Mutating a minibinder against a Corynebacterium RapZ C-terminal domain-containing protein

The target was a RapZ C-terminal domain-containing protein from Corynebacterium, with the sequence MIQFVSYGIKNGPPPAFDVLIDCLDLPDPSPVVLDTPGTTAEVAEVILGANPLVQSWLQVVTALVLERMKTDGSFTVAFACSAGWHRSPFAAEHVAAMLRAAGVEVAVCHRDLEVIG

The starting minibinder, which served as the first reference, was MTKEELEEKAREAAESYNNPERDENGRVVSRINFKPFSEFANGLEGYVESIKDPEEAEEEAEELKLLLFKLLFGL

This is the structural model for those sequences.
């Protein structure tokens, strides 16, 4: 089982992981979309629209996960951004969607989105 | 940034993903980030803004993005 965990570096130590995807340099949507989490189409549209290479980078991340699967049957990929609200949940959801479209099972957890509820 | 400098940036970005830091078992341990892509994208934006013909600007942008993809996947 492949597990994805998104988190914010401001919210404590990282979760356990085998691979770290650093989302801090992705376009920051917060000036435009403050109260909506990165799991939504609204935030995804903002981040994807801000830099045309974001989609390409997500494809690179997907390819790296597929490479790891050739040697490991189970591993955890952590996605990090500042608060764990926009960029890292966005990246985790989009890479997971690409993997699932390829028939790969992925469990996704957004560590810091659950804190609000 | 010149076209040649952008091509070098694409090669650097691809190198960072193709030769990442690996442990003794061959597993990738380096962090994967967007920064090389962000630097390439910023340089590309500046380069294509200097091109007055919008069709030429679009073709140049697509050519350079395709170069990055080919380098990333060994094509």
């Amino acid at each position: 089982m492949i597990q994805f965990v998104s988190y914010g570096i401001k919210n404590g130590p990282p979760p356990a992981f085998d691979v770290l995807i650093d989302c801090l340099d992705l376009p920051d949507p917060s000036p435009v979309v403050l109260d909506t989490p990165g799991t939504t189409a609204e935030v995804a549209e903002v981040i994807l629209g801000a830099n045309p290479l974001v989609q390409s980078w997500l494809q690179v991340v997907t390819a790296l996960v597929l490479e790891r699967m050739k040697t490991d049957g189970s591993f955890t990929v952590a996605f990090a951004c500042s608060a764990g609200w926009h960029r890292s949940p966005f990246a985790a959801e989009h890479v997971a969607a690409m993997l699932r479209a390829a028939g790969v099972e992925v469990a996704v957890c957004h560590r810091d989105l659950e804190v609000i509820g | 940034m010149t076209k040649e400098e952008l091509e070098e940036k694409a090669r650097e970005a691809a190198e960072s993903y193709n030769n990442p830091e690996r442990d003794e078992n061959g597993r990738v341990v380096s962090r994967i980030n967007f920064k090389p892509f962000s630097e390439f994208a910023n340089g590309l934006e500046g380069y294509v803004e200097s091109i007055k013909d919008p069709e030429e600007a679009e073709e140049e942008a697509e050519e350079l993005k395709l170069l990055l993809f080919k380098l990333l996947f060994g094509l």

All structures and binding changes described here are computational predictions, not experimental observations.

When Y17R+F37M+F73L went into the binder, predicted affinity fell. In the reference, Y17 on the binder's first helix hydrogen-bonded to target W57 and lay against V60. F37 on the second helix covered target L53, S56 and W57, and F73 on the third met V60 and A63. The variant could not be placed reliably, but stripping these rings from one largely hydrophobic target helix was a plausible cause.

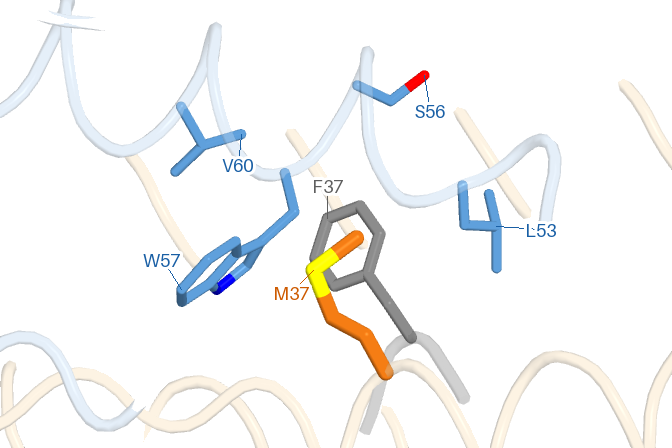
F37M beside target L53, S56, W57 and V60, with the old side chain gray, the new one orange and target residues blue. Only one of the repeated predictions is pictured each time, with dashes for its possible hydrogen bonds; some don't hold up in repeat predictions, and the text doesn't count them.

The outcome of Y17M+R27Q+K65Y was a predicted loss of binding. Methionine could not reproduce Y17's hydrogen bond to target W57, and glutamine removed the charge with which loop residue R27 paired with target D72. Binder K65 had only grazed target L53. With no dependable model of the complex, the individual effects stayed unclear.

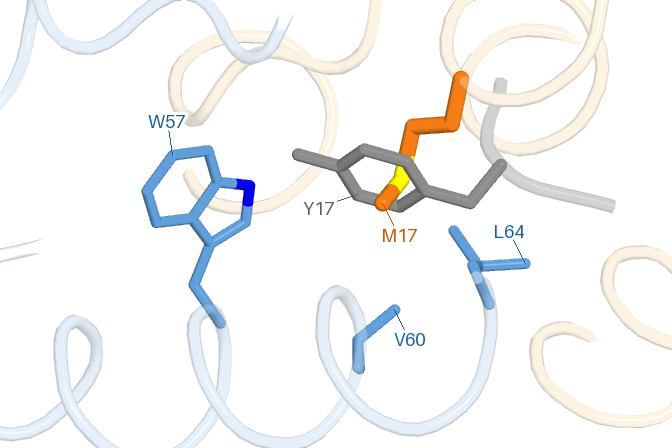
Y17M near target W57, V60 and L64.

Following I32K+K35E+L72I, the binder was predicted to bind far less tightly. I32, on the binder's strand, had made backbone hydrogen bonds to target L20 and D22 while its side chain nestled against I21 and L64. No trustworthy pose emerged, but lysine would have brought charge into that greasy site, and E35 would have faced the acidic target D25. Binder L72 had rested on target V60.

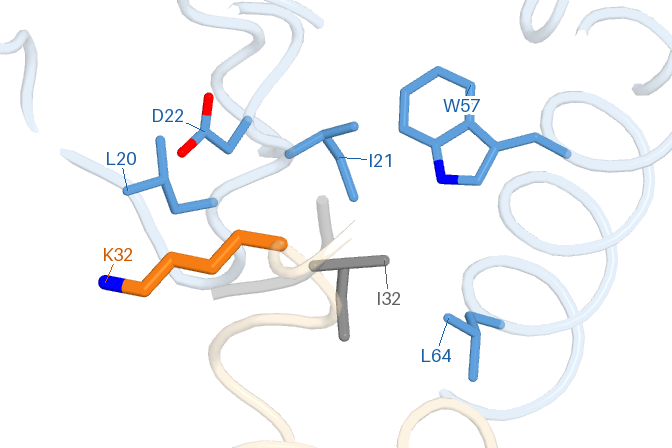
I32K, laid onto the reference pose, with target L20, I21, D22, W57 and L64.

The R31H+N33F+K35H variant looked likely to bind far less tightly than the reference. Binder R31 had formed a salt bridge with target D22, N33 had leaned on the same aspartate, and K35 had touched D25. Losing positive charge beside these acids while adding a bulky ring may have been too much, although the placement was too uncertain to tell.

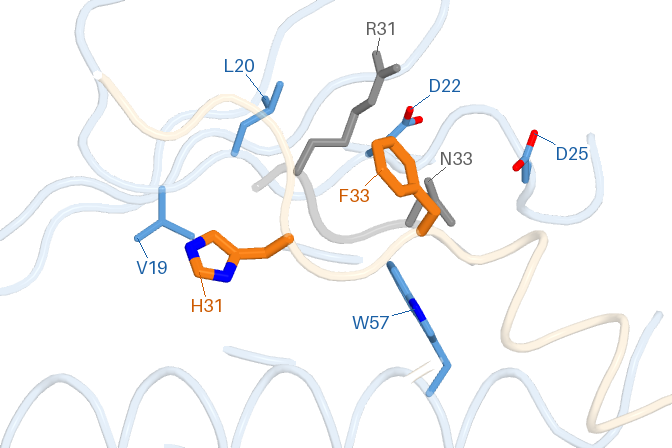
N33F and R31H near target L20, D22, D25 and W57.

With R31N+N33A in the binder, predicted affinity dropped. Asparagine could not replace the salt bridge from binder R31 to target D22, and alanine offered that aspartate less surface than N33 had. The variant found no convincing pose, so these remained chemical guesses.

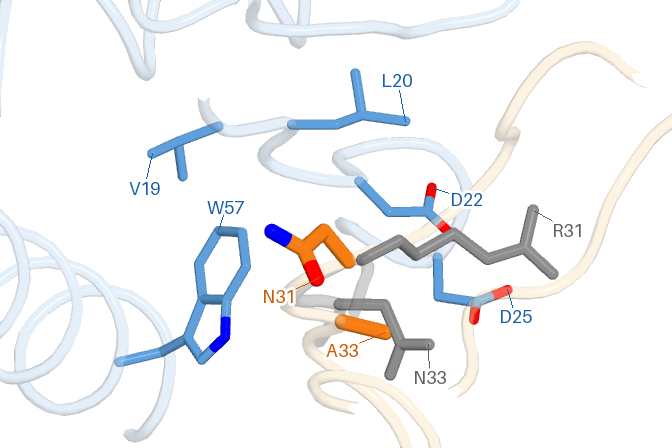
N33A and R31N near target L20, D22, D25 and W57.

The outcome of R27H+N33V+F40W was no real change in predicted binding. Binder H27 gave up the salt bridge to target D72, but also escaped the like charge of target R68. V33 still touched target D22, though its backbone no longer bonded to W57, and W40 made no lasting contact. Elsewhere binder I32 reached target W57 while F37 slipped off L53. Gains and losses apparently cancelled, and the reference stayed.

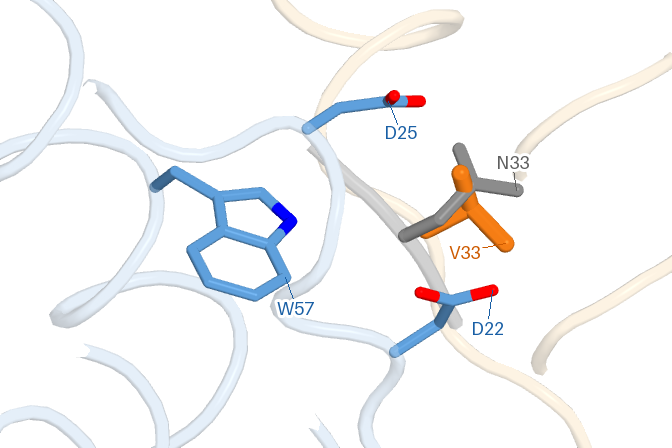
N33V beside target D22, D25 and W57.

Following I32F+N33G, the binder was expected to bind more tightly, and this variant became the reference. F32 kept the backbone bonds to target L20 and D22, and its ring spread across W57, V60, V61 and L64, a hydrophobic hollow that isoleucine had apparently underfilled. G33 retained the backbone bond to target W57. The strand pairing also lengthened, with binder S30 bonding to the backbone of target D18 and L20, and V29 settling on F17. Glycine may have let the ring seat itself, but the two mutations were not tested separately.

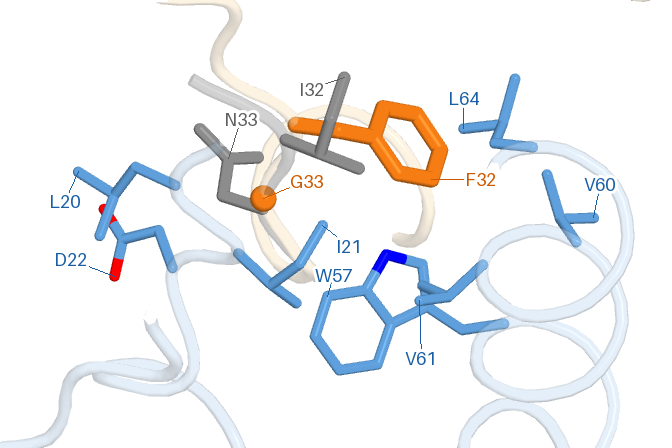
I32F and N33G with target L20, I21, D22, W57, V60, V61 and L64.

The G33P+F34L+L72Y variant was predicted to bind much less tightly than the reference. Binder F34, at the start of the second helix, had bonded to the backbone of target D22 and fitted among D25, L26, L53, V54 and W57. Leucine would fill less of that pocket, and proline would constrain the backbone just before it. Tyrosine also added bulk where binder L72 met target L64. No reliable pose was available to check these ideas.

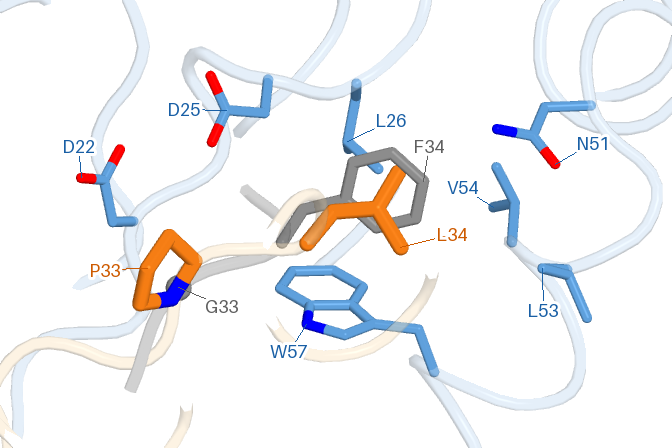
F34L and G33P with target D22, D25, L26, L53, V54 and W57.

When R27K+V28H+A41F was introduced, predicted affinity rose, and all three mutations were carried forward. In the reference, binder R27 only brushed target A16, whereas K27 formed a salt bridge with D18 and a hydrogen bond to the backbone of F17. H28 just reached target D18, and F41 lay on L53 as alanine had. Binder F37 and F73 both picked up target V60. The lysine's new anchor was an attractive explanation, though the extra hydrophobic packing could have mattered as much.

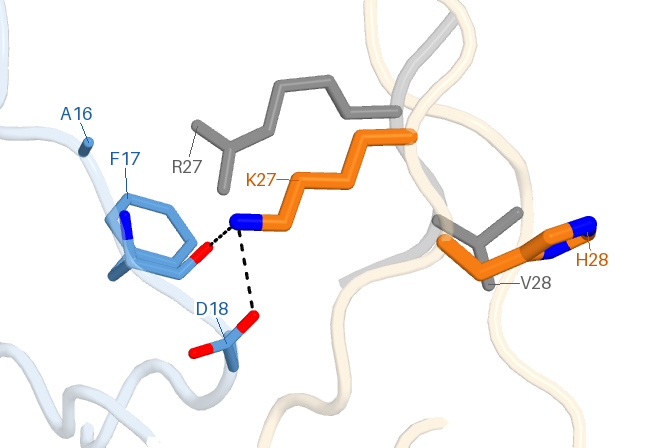
R27K and V28H beside target A16, F17 and D18.

The outcome of H28F+F34M was a loss of computed binding. Binder F28 lost the histidine's marginal contact with target D18, while M34 kept the backbone bond to D22 and touched the same pocket residues as phenylalanine. The contacts therefore hardly explained the decline. A flexible methionine may simply have filled the pocket less snugly than a flat ring.

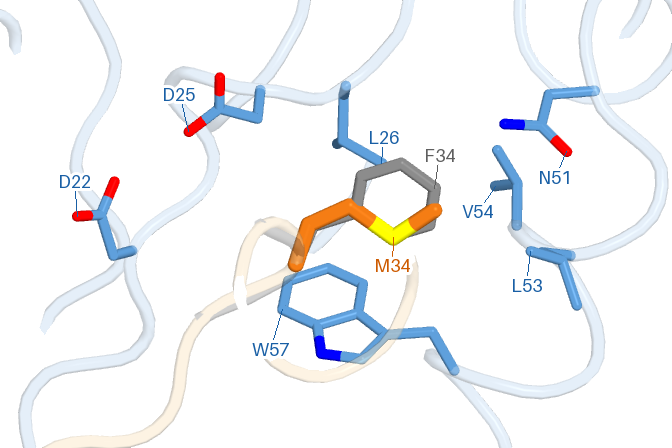
F34M among target D22, D25, L26, L53, V54 and W57.

Following S30M+L72F+F73Y, the binder was predicted to hold the target far more weakly. M30 kept its backbone bond to target L20 but lost the one to D18, shortening the strand pairing. F72 scarcely reached target L64, on which leucine had rested. Y73 hydrogen-bonded to the backbone of target A63 and L64 but gave up hydrophobic contact with V60 and A63. The new polar bonds evidently did not repay these losses.

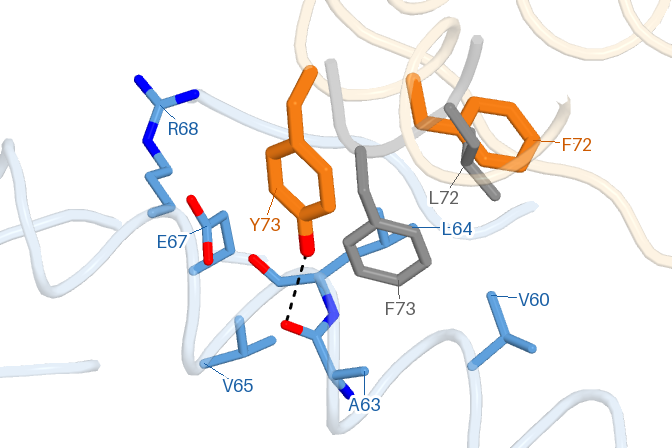
F73Y and L72F against target V60, A63, L64 and E67.

The S30D+F34D variant was expected to bind far less tightly than the reference. It could not be positioned with any certainty, but the chemistry looked unfavorable at both sites. Binder D30 would have brought negative charge near target D18, and D34 would have put a carboxylate into the hydrophobic pocket, close to target D22 and D25.

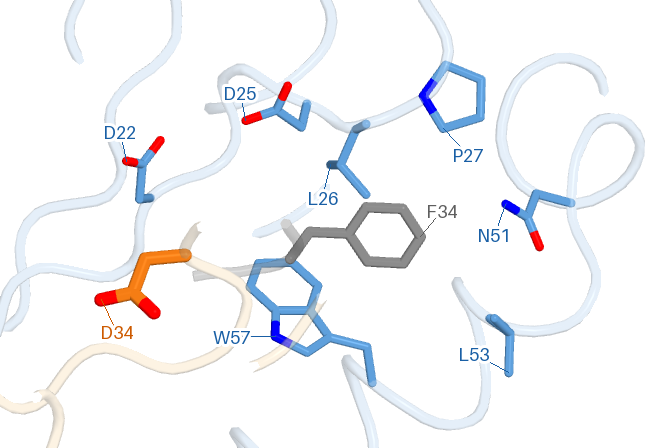
F34D, laid onto the reference pose, with target D22, D25, L26, L53 and W57.

Putting V29A+G33D+F34L into the binder lowered predicted affinity sharply. A29 only skimmed target F17, where valine had packed. D33 sat near the like-charged target D22 and lacked glycine's backbone bond to W57. L34 still touched target D25, L26 and W57, but lost L53, V54 and the backbone bond to D22. Repulsion and an underfilled pocket probably compounded each other.

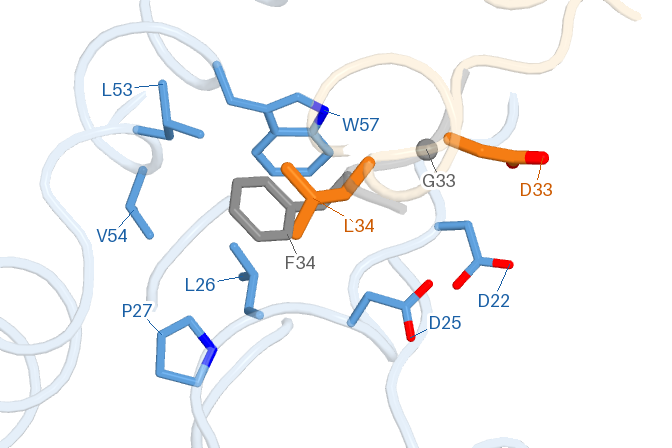
F34L and G33D with target D22, D25, L26, L53, V54 and W57.

The outcome of F32S+G33M+F41A was a large predicted loss of binding, with a shift in pose. Binder S32 abandoned both the hydrophobic hollow and the backbone pairing with target L20 and D22, bonding to D25 instead. M33 lay on target I21 and D22, and A41 still touched L53. The salt bridge from binder K27 and the backbone bond from S30, both to target D18, disappeared. Without the F32 ring, the strand seemed unable to hold its register.

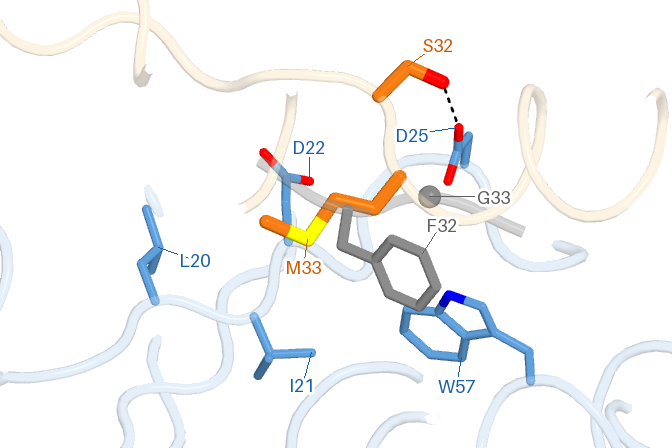
F32S and G33M, with the reference binder laid onto the new pose, near target L20, I21, D22, D25 and W57.

Following G33S+F34H+F73L, the binder was modelled as binding far less tightly. S33 hydrogen-bonded to target D22, but the backbone bond to W57 was gone. H34 kept the backbone pairing and touched target L26 and W57, yet lost D25, L53 and V54, suggesting that a smaller, polar ring suited the pocket poorly. L73 held target A63 and L64 but no longer reached V60 or E67.

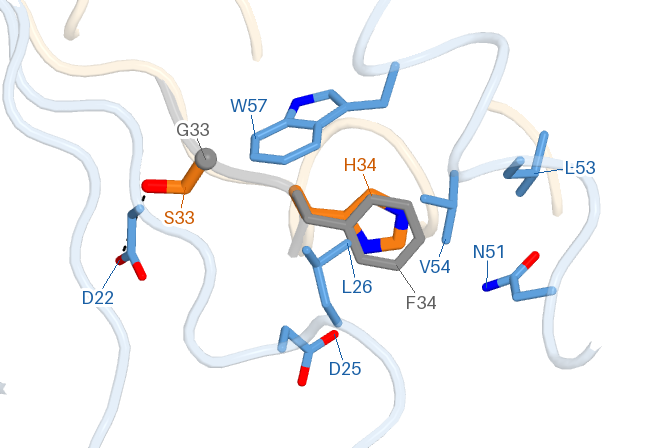
F34H and G33S with target D22, D25, L26, L53, V54 and W57.

The A13L+R31H+F37Y variant was predicted to bind more tightly than the reference, and replaced it. Y37 preserved phenylalanine's contacts with target L53, S56, W57 and V60 and added a hydrogen bond to S56, a polar spot on that hydrophobic face. H31 lay on target L20 much as arginine had, by then without a salt bridge to lose, and binder F32 gained contact with target I21. L13, on the first helix, made no lasting target contact. The tyrosine hydroxyl was the most visible addition, but its contribution was not isolated.

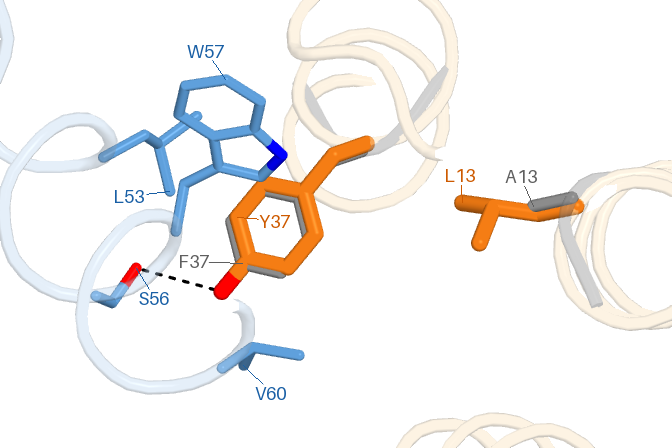
F37Y and A13L, with target L53, S56, W57 and V60.

That variant was the best of the run and was predicted to bind far better than the start, with a well-defined modelled interface. It carried A13L+R27K+V28H+R31H+I32F+N33G+F37Y+A41F, giving the sequence MTKEELEEKARELAESYNNPERDENGKHVSHFGFKPYSEFFNGLEGYVESIKDPEEAEEEAEELKLLLFKLLFGL

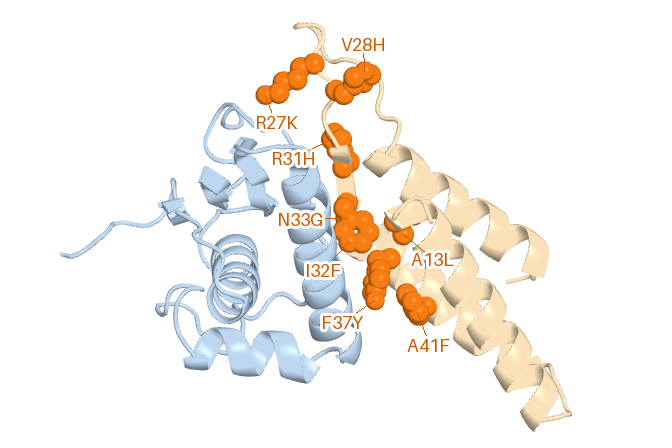
The final complex, with the target pale blue, the binder pale orange and side chains that differ from the start as orange spheres.

For this target, the predictions favored a binder that paired its backbone with target D18, L20 and D22 through positions 30, 32 and 34, and anchored that pairing with aromatic rings. Binder F32 filled the hollow formed by target I21, W57, V60, V61 and L64, while F34 occupied the pocket between L26, L53, V54 and W57. Glycine between them was preferred, although valine had been tolerated alongside I32. Along the target helix, the favored arrangement had binder Y37 bonding to S56, F41 on L53, and L72 and F73 covering the stretch from V60 to E67. At the other end of the strand, binder K27 paired with target D18 and V29 rested on F17.

The predictions argued against acidic side chains near target D18, D22 and D25, charged or small polar residues at binder position 32, and proline at 33. Every variant that replaced binder F34, L72 or F73 also fared worse, even when it gained hydrogen bonds. Since mutations always came in groups, these preferences applied more firmly to the combinations than to any single residue.